Designing a minibinder for a Morchella stress-response A/B barrel domain-containing protein

Target sequence: MTITHIVMLKYPEGTSEATIKQTLDDAIALKSTCLHPKTGKPYMLSVKAGRDNSPEGIQNGFTHLFVMEFENAEDRDYYVAKDPVHQVYVKMLGALPIGAVMVMDFEGGCY

Starting binder sequence: VKKDELEKIVKRYSKSLEKLVNALASKGNYRQAIKYIVLFFMSFIEEVEEEEEDEEEKREVIREFEEFMRKLKRKIRRRKRQ

Predicted structure:
């Protein structure tokens, strides 16, 4: 069963469009640059990123998000804990004045 | 055995960094590519320090990765000027 990994970001008012675009483009690039430790090949199944456009108005100030899929929990665990590309991406985000980050993961059909 | 583990770390970091830098440079993101090279070096040092206690072994693999980084930086600079 695939694992869905969701990262929501709260960019403060006045954050430049170029900065936002760069961080989302970098997240999208993770699909091709995060390599499996055994095979040396990409292991992330998909990544999507974008600006919130929900009309319901209950985003609680979150402005952008990216969504990733992994084949299994082992690949997701490697990504989060060990993958050097992910680790430096997290350091890069930590240097930005992002107001909040929320992370949630799920396996489809697990309630 | 320890030496084999350090070489695996060098190979993994080098392969990942080269792929990331090439992807960024192909889009003209040269400043971001340089930024990631620096961050990768810091992360590489942290993992090497955790894995090995022998100072000479650590210095050898660190020098190897530093030379790789210098080659990547020169490649980016040439591409930026084109």
């Amino acid at each position: 069963m695939t694992i869905t990994h969701i990262v929501m970001l709260k960019y403060p008012e006045g954050t430049s469009e170029a900065t936002i675009k760069q961080t989302l483009d970098d997240a999208i690039a993770l699909k091709s640059t995060c390599l499996h430790p055994k095979t040396g090949k990409p292991y992330m199944l998909s990544v999507k990123a974008g600006r919130d456009n929900s009309p319901e108005g209950i985003q609680n100030g979150f402005t952008h998000l990216f969504v990733m899929e992994f084949e299994n929990a082992e690949d997701r665990d490697y990504y989060v804990a060990k993958d050097p590309v992910h680790q430096v991406y997290v350091k890069m985000l930590g240097a930005l004045p992002i107001g909040a980050v929320m992370v949630m993961d799920f396996e489809g059909g697990c309630y | 055995v320890k030496k084999d583990e350090l070489e695996k770390i060098v190979k993994r970091y080098s392969k990942s960094l080269e792929k990331l830098v090439n992807a960024l440079a192909s889009k003209g993101n040269y400043r971001q590519a340089i930024k990631y090279i620096v961050l990768f070096f810091m992360s590489f040092i942290e993992e090497v320090e955790e894995e090995e206690e022998d100072e000479e072994e650590k210095r050898e693999v660190i020098r190897e990765f530093e030379e790789f980084m210098r080659k990547l930086k020169r490649k980016i600079r040439r591409r930026k000027r084109q």

All structures and outcomes here are computed rather than measured, so every statement about binding is a prediction.

What does p.Leu39Phe + p.Glu46Ser do to the starting binder? The pair is computed to be neutral, and the start remains the working design. On the binder's second helix, Phe39 keeps leucine's contacts with target Val88 and Met92 and also reaches Lys91, while Ser46 gives up glutamate's salt bridge to that lysine. A gain may offset a loss, or neither may matter much.

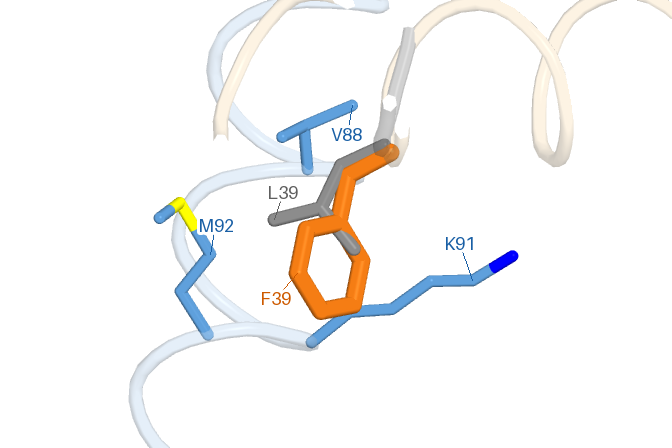
The binder's p.Leu39Phe is shown beside target Val88, Lys91 and Met92, with the old side chain gray, the new one orange and target residues blue. Throughout, dashed lines are the polar contacts of just the one model drawn; the text goes by what most predictions agree on, which may be fewer bonds.

How does p.Leu39Met + p.Ser43Asn fare? This variant is computed to be strongly favorable and becomes the working design. Flexible binder Met39 lies against target Val88, Lys91 and Met92. One turn along, where serine only grazed the target, Asn43 hydrogen-bonds to Gln87 and Lys91 and rests on Val88. Binder Asn29 also gains a hydrogen bond to target Gln22, while binder Lys19 eases away from target Ser32. The longer polar reach of asparagine is a plausible explanation, though neither substitution is tested alone.

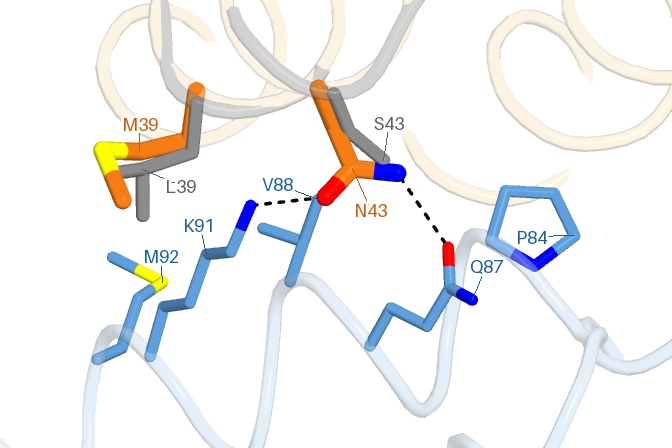
The binder's p.Leu39Met + p.Ser43Asn appears with target Pro84, Gln87, Val88, Lys91 and Met92.

What happens with p.Ser16Tyr + p.Asn43Trp? The result is computed to be strongly unfavorable, and the pair is dropped. No reliable binding arrangement emerges, so the new contacts are unknown. Binder Ser16, on the first helix, sat lightly against target Thr33, Leu35, Pro84 and Val85, where a tyrosine may not fit. Tryptophan, meanwhile, replaces the amide that bonded to target Gln87 and Lys91. Either could be responsible.

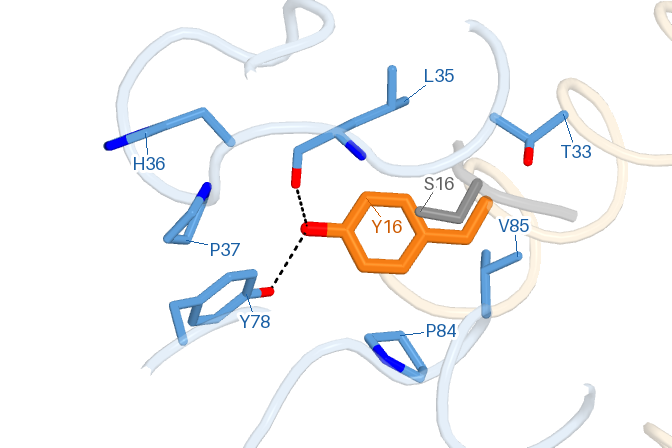
The binder's p.Ser16Tyr is drawn among target residues including Thr33, Leu35, Pro84 and Val85.

What comes of p.Arg12Ile? It is computed to be favorable and joins the working design. Arginine on the binder's first helix only brushed target Tyr78, Lys82 and Pro84, whereas isoleucine settles against Leu35 in a target loop. A compact hydrophobic side chain probably suits this spot better than a long positive one near a lysine.

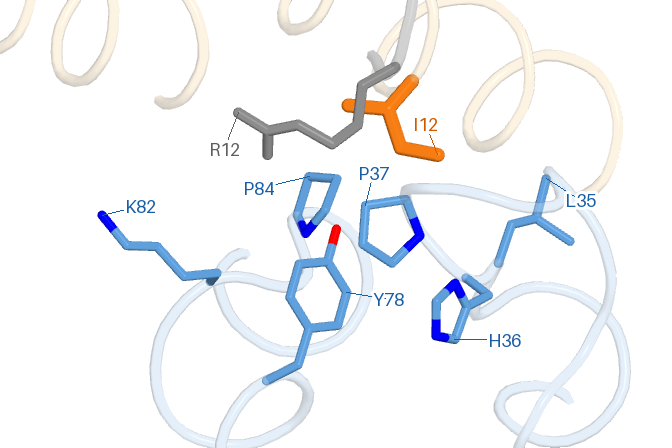
The binder's p.Arg12Ile is shown near target Leu35, Tyr78, Lys82 and Pro84.

And p.Leu20Val + p.Ala25Ile? Together they are computed to be favorable, and both are carried forward. Binder Val20 keeps leucine's contact with target Thr33 and adds Val85, while neighboring binder Lys19 now meets Thr33 too. Binder position 25 makes no lasting target contact before or after. The shorter valine may let the first helix sit more snugly, although an indirect contribution from Ile25 cannot be excluded.

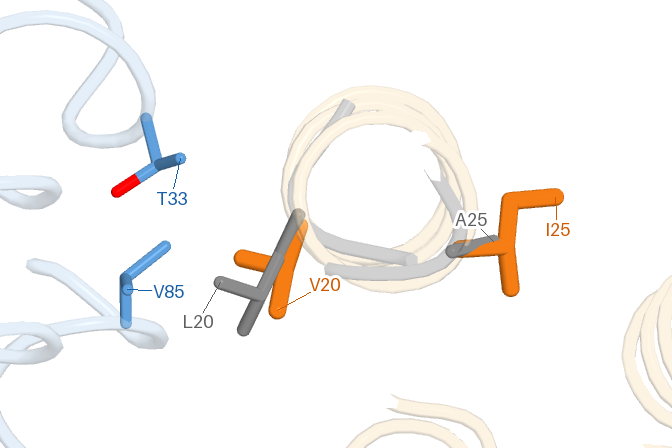
The binder's p.Leu20Val + p.Ala25Ile appears with target Thr33 and Val85.

Where does p.Met69Val lead? Its effect is computed to be neutral, so methionine stays. This position is on the binder's third helix, and neither side chain engages the target, which probably explains the indifference.

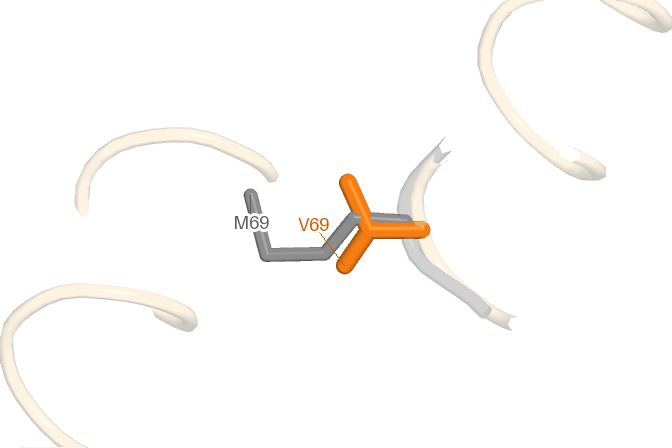
The binder's p.Met69Val is shown with no target residue close enough to draw.

What is the effect of p.Lys19Asn + p.Ala23Tyr? The variant is computed to be about level with the working design and is not kept. Binder Lys19 lay along target Thr33 and Leu35; asparagine retains Leu35 and hydrogen-bonds to the backbone of Ser32 and Thr33. Binder Tyr23 reaches target Ala29, Ser32 and Thr33, which alanine did not. However, binder Val20 leaves target Val85, binder Tyr36 loses its hydrogen bond to target Asp26, and binder Ile12 trades target Leu35 for Pro84. The gains and losses appear to cancel.

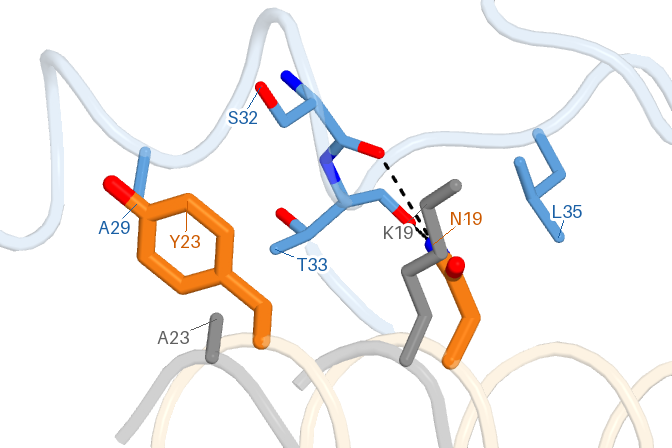
The binder's p.Lys19Asn + p.Ala23Tyr is drawn with target Ala29, Ser32, Thr33 and Leu35.

How does p.Gln32Met compare? This substitution is computed to be unfavorable, and glutamine stays. Early in the binder's second helix, Gln32 rests against target Gln22 and hydrogen-bonds to Asp26. Methionine keeps Gln22 and adds Met92 but cannot supply that bond. Binder Asn29 also loses its bond to Gln22, and binder Tyr36 fits less closely against Asp26. Extra hydrophobic contact seems a poor exchange for this polar network.

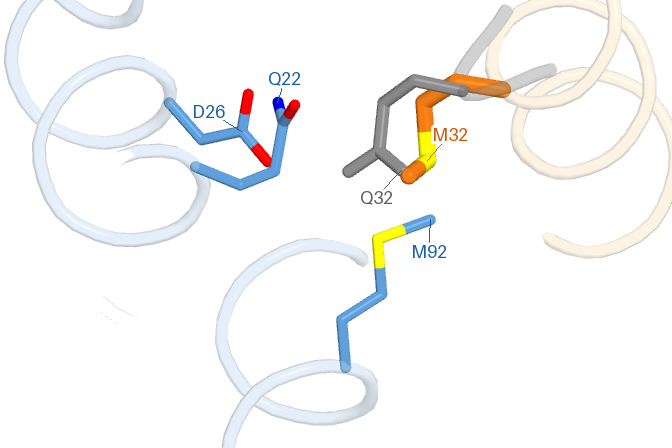
The binder's p.Gln32Met is shown with target Gln22, Asp26 and Met92.

What follows from p.Ile12Lys + p.Phe40Asp? The combination is computed to be strongly unfavorable and is discarded. The prediction gives no trustworthy placement for the binder. Previously, binder Ile12 touched target Leu35, and binder Phe40 covered target Pro84, Val85 and Val88. Both substitutions put a charge against nonpolar surface, where shedding water is likely to be costly, but their shares cannot be separated.

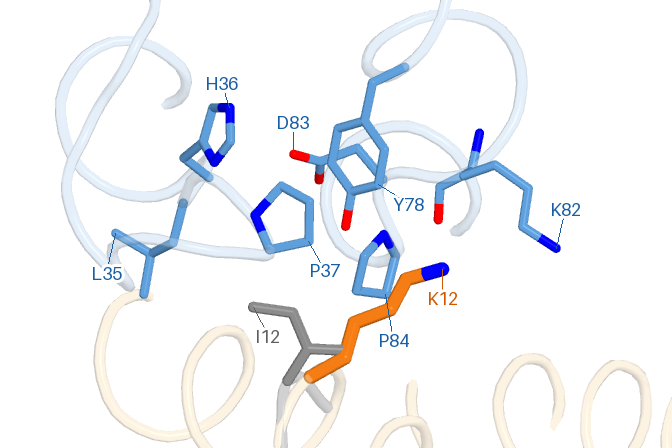
The binder's p.Ile12Lys, with the variant laid onto the earlier design's pose, appears near target Leu35, Tyr78, Lys82 and Pro84.

What about p.Tyr13Trp + p.Glu46Lys? These substitutions are computed to be unfavorable as a pair, and neither is kept. Binder Trp13 still meets target Pro84 but swaps tyrosine's hydrogen bond to Gln87 for one to Tyr78. Binder Lys46 loses the salt bridge to target Lys91 and may repel it. Binder Ile12 gains target Pro37 and Gly40, and binder Ser16 bonds to the backbone of target Thr33. Yet binder Asn29 and Gln32 lose their hold on target Gln22 and Asp26, suggesting that one end of the interface tightens at the other's expense.

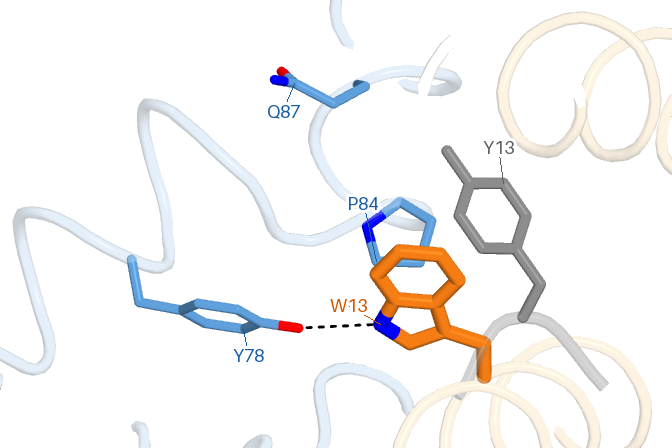
The binder's p.Tyr13Trp is drawn with target Tyr78, Pro84 and Gln87.

How does p.Leu24Tyr + p.Ser26Asp turn out? It is computed to be neutral, leaving the working design unchanged. Binder Leu24 scarcely reached target Asp26, whereas tyrosine hydrogen-bonds to it. But binder Tyr36 loses contact with that aspartate, so one donor seems simply to replace another. Binder position 26 stays clear of the target with either side chain, and binder Ile12 moves from target Leu35 to Pro84.

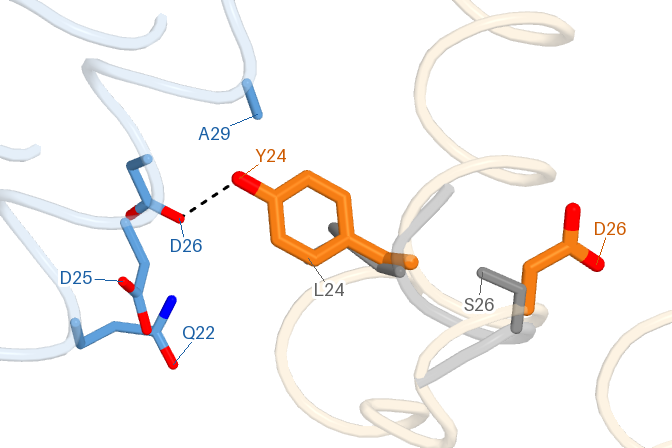
The binder's p.Leu24Tyr + p.Ser26Asp is shown with target Gln22, Asp25, Asp26 and Ala29.

What does p.Gln32His + p.Glu47Asn bring? The outcome is computed to be unfavorable, so both are set aside. Binder His32 preserves glutamine's contact with target Gln22 and its bond to Asp26, and adds Met92. Binder Asn47 exchanges glutamate's salt bridge with target Lys82 for a hydrogen bond to Gln87, which binder Asn43 also leans against. Elsewhere, binder Ile12, Lys19 and Tyr36 lose links to target Leu35, Thr33 and Asp26, respectively. The missing charge pair may matter, but histidine could share the cost.

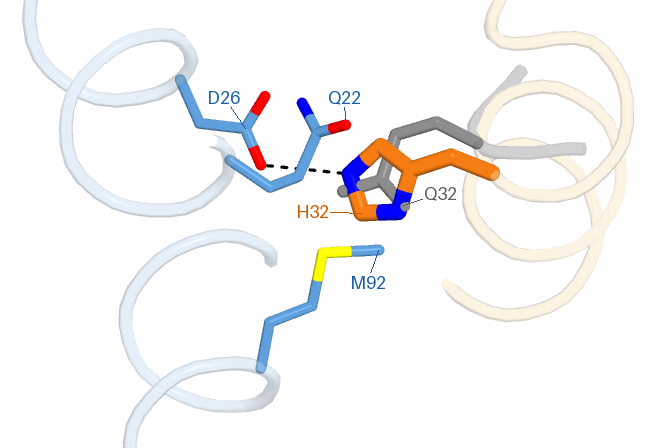
The binder's p.Gln32His appears with target Gln22, Asp26 and Met92.

What results from p.Ile12Ser + p.Phe40Leu? This variant is computed to be strongly unfavorable and is not adopted. Binder Ser12 loses isoleucine's contact with target Leu35. Binder Leu40 still touches target Pro84 and Val88 but, unlike phenylalanine, misses Val85. Binder Tyr36 also parts from target Asp26, and binder Asn43 from target Val88. Shrinking both hydrophobic side chains probably loosens the fit beyond their own positions.

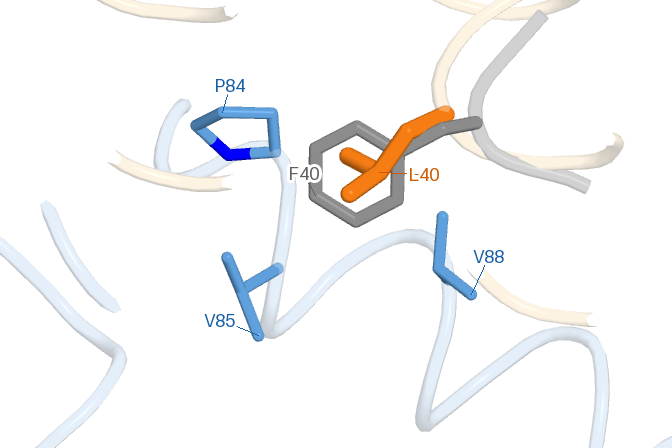
The binder's p.Phe40Leu is shown with target Pro84, Val85 and Val88.

And how does p.Phe40Met do alone? It is computed to be unfavorable, so phenylalanine remains. Binder Met40 reaches the same target residues, Pro84, Val85 and Val88, so its own contacts do not explain the result. Nearby, binder Tyr36 loses target Asp26 and binder Asn43 loses its bond to target Gln87. The broad, rigid ring may position its neighbors in a way that a flexible chain cannot.

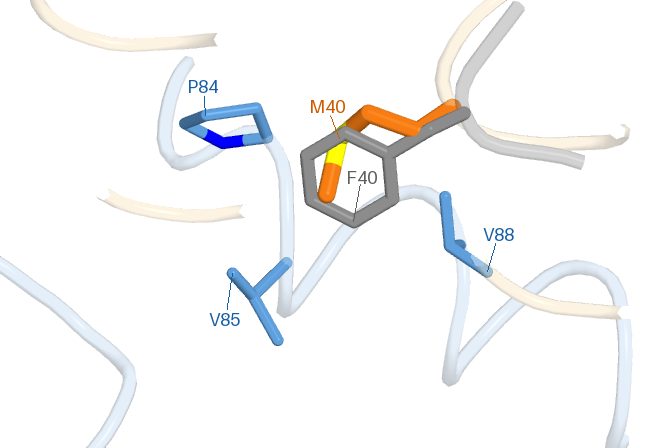
The binder's p.Phe40Met is drawn with target Pro84, Val85 and Val88.

What happens under p.Glu46Tyr + p.Glu47Tyr? The change is computed to be strongly unfavorable, and the glutamates stay. These binder residues formed salt bridges with target Lys91 and Lys82, respectively, and neither tyrosine finds a lasting partner. The binder shifts, separating its Ile12 from target Leu35 and its Asn29 and Gln32 from target Gln22. Since an earlier variant lost Glu46 with no net effect, the cause may be the loss of Glu47, the loss of both charges, or the added bulk.

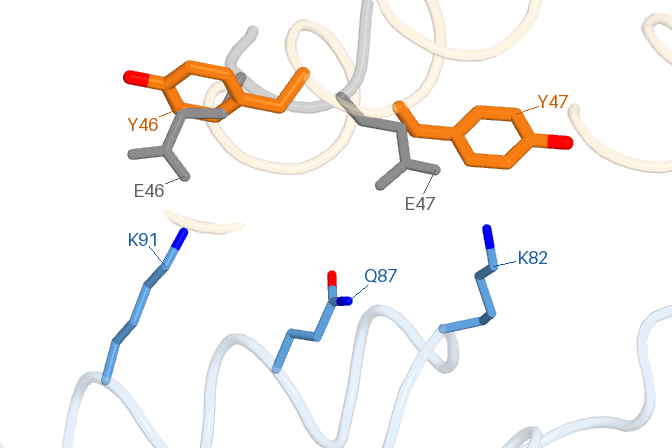
The binder's p.Glu47Tyr + p.Glu46Tyr appears with target Lys82, Gln87 and Lys91.

How does p.Gln32Ser + p.Lys35Leu perform? The pair is computed to be strongly unfavorable and is left out. Binder Ser32 appears too short to keep glutamine's contacts with target Gln22 and Asp26. Binder Leu35 rests on target Met92, which lysine only skimmed, but binder Tyr36 loses target Asp26 and binder Asn43 slips off target Val88. As with methionine at position 32, added contact with Met92 does not seem to compensate for the polar losses.

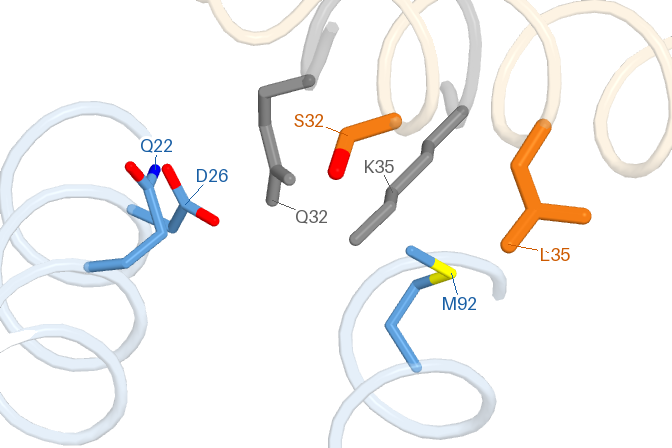
The binder's p.Gln32Ser + p.Lys35Leu is shown with target Gln22, Asp26 and Met92.

What does p.Tyr36Phe + p.Phe40Leu do? It is computed to be strongly unfavorable, and the working design stands. Without the hydroxyl, binder Phe36 keeps target Val88 and Met92 but loses Asp26, while binder Leu40 again misses target Val85. Hydrogen bonds from binder Asn29 to target Gln22 and from binder Gln32 to target Asp26 disappear, as does binder Asn43's contact with target Val88. Neutral variants also lost the Tyr36 bond, so the hydroxyl alone may not account for the drop.

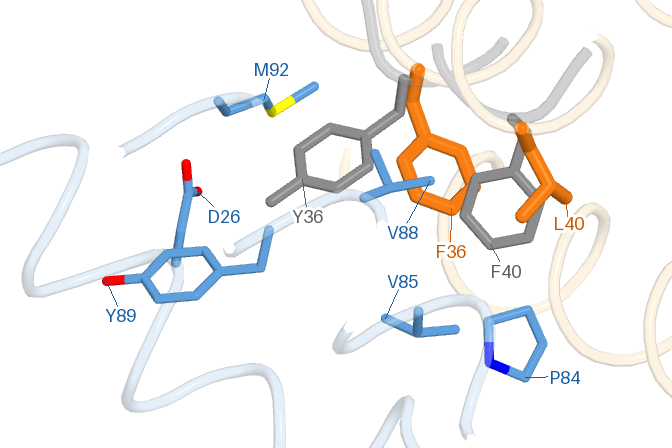
The binder's p.Tyr36Phe + p.Phe40Leu is drawn with target Asp26, Pro84, Val85, Val88, Tyr89 and Met92.

Which design comes out best overall? It carries p.Arg12Ile + p.Leu20Val + p.Ala25Ile + p.Leu39Met + p.Ser43Asn. Together these are computed to be strongly favorable relative to the start, and the interface is confidently predicted.

Final binder sequence: VKKDELEKIVKIYSKSLEKVVNALISKGNYRQAIKYIVMFFMNFIEEVEEEEEDEEEKREVIREFEEFMRKLKRKIRRRKRQ

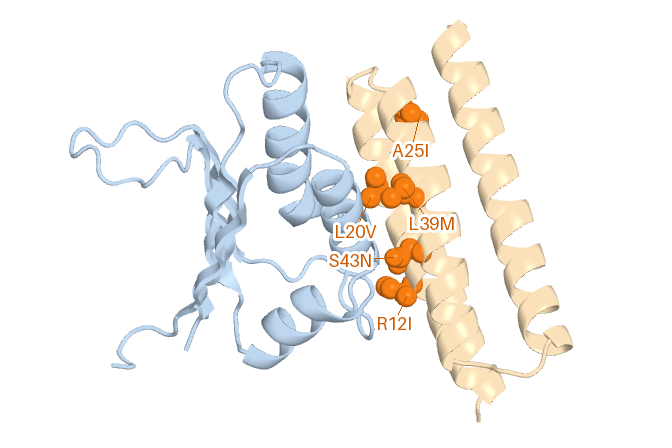
The whole final complex shows the target in pale blue and the binder in pale orange, with side chains that differ from the start as orange spheres.

What does this target want from a binder? The predictions favor a hydrophobic center over target Pro84, Val85, Val88 and Met92, covered by binder Phe40, Tyr36 and Met39. Phenylalanine is preferred to methionine at position 40, and every variant replacing it does worse. On the binder's first helix, compact nonpolar Ile12 and Val20 suit target Leu35, Thr33 and Val85, supported by binder Lys15 and Lys19 along target Leu35 and by binder Tyr13 at target Pro84 and Gln87.

Around that center, the predictions favor polar side chains with enough reach: binder Asn29, Gln32 and Tyr36 for target Gln22 and Asp26, binder Asn43 for target Gln87 and Lys91, and binder glutamates at 46 and 47 for target Lys91 and Lys82. They disfavor making binder position 32 nonpolar or short, putting charged or smaller residues at 12 and 40, and introducing bulky aromatics at 16 and 43 or at 46 and 47, though most of these warnings rest on paired substitutions. A new contact seems worthwhile mainly when the existing ones survive it.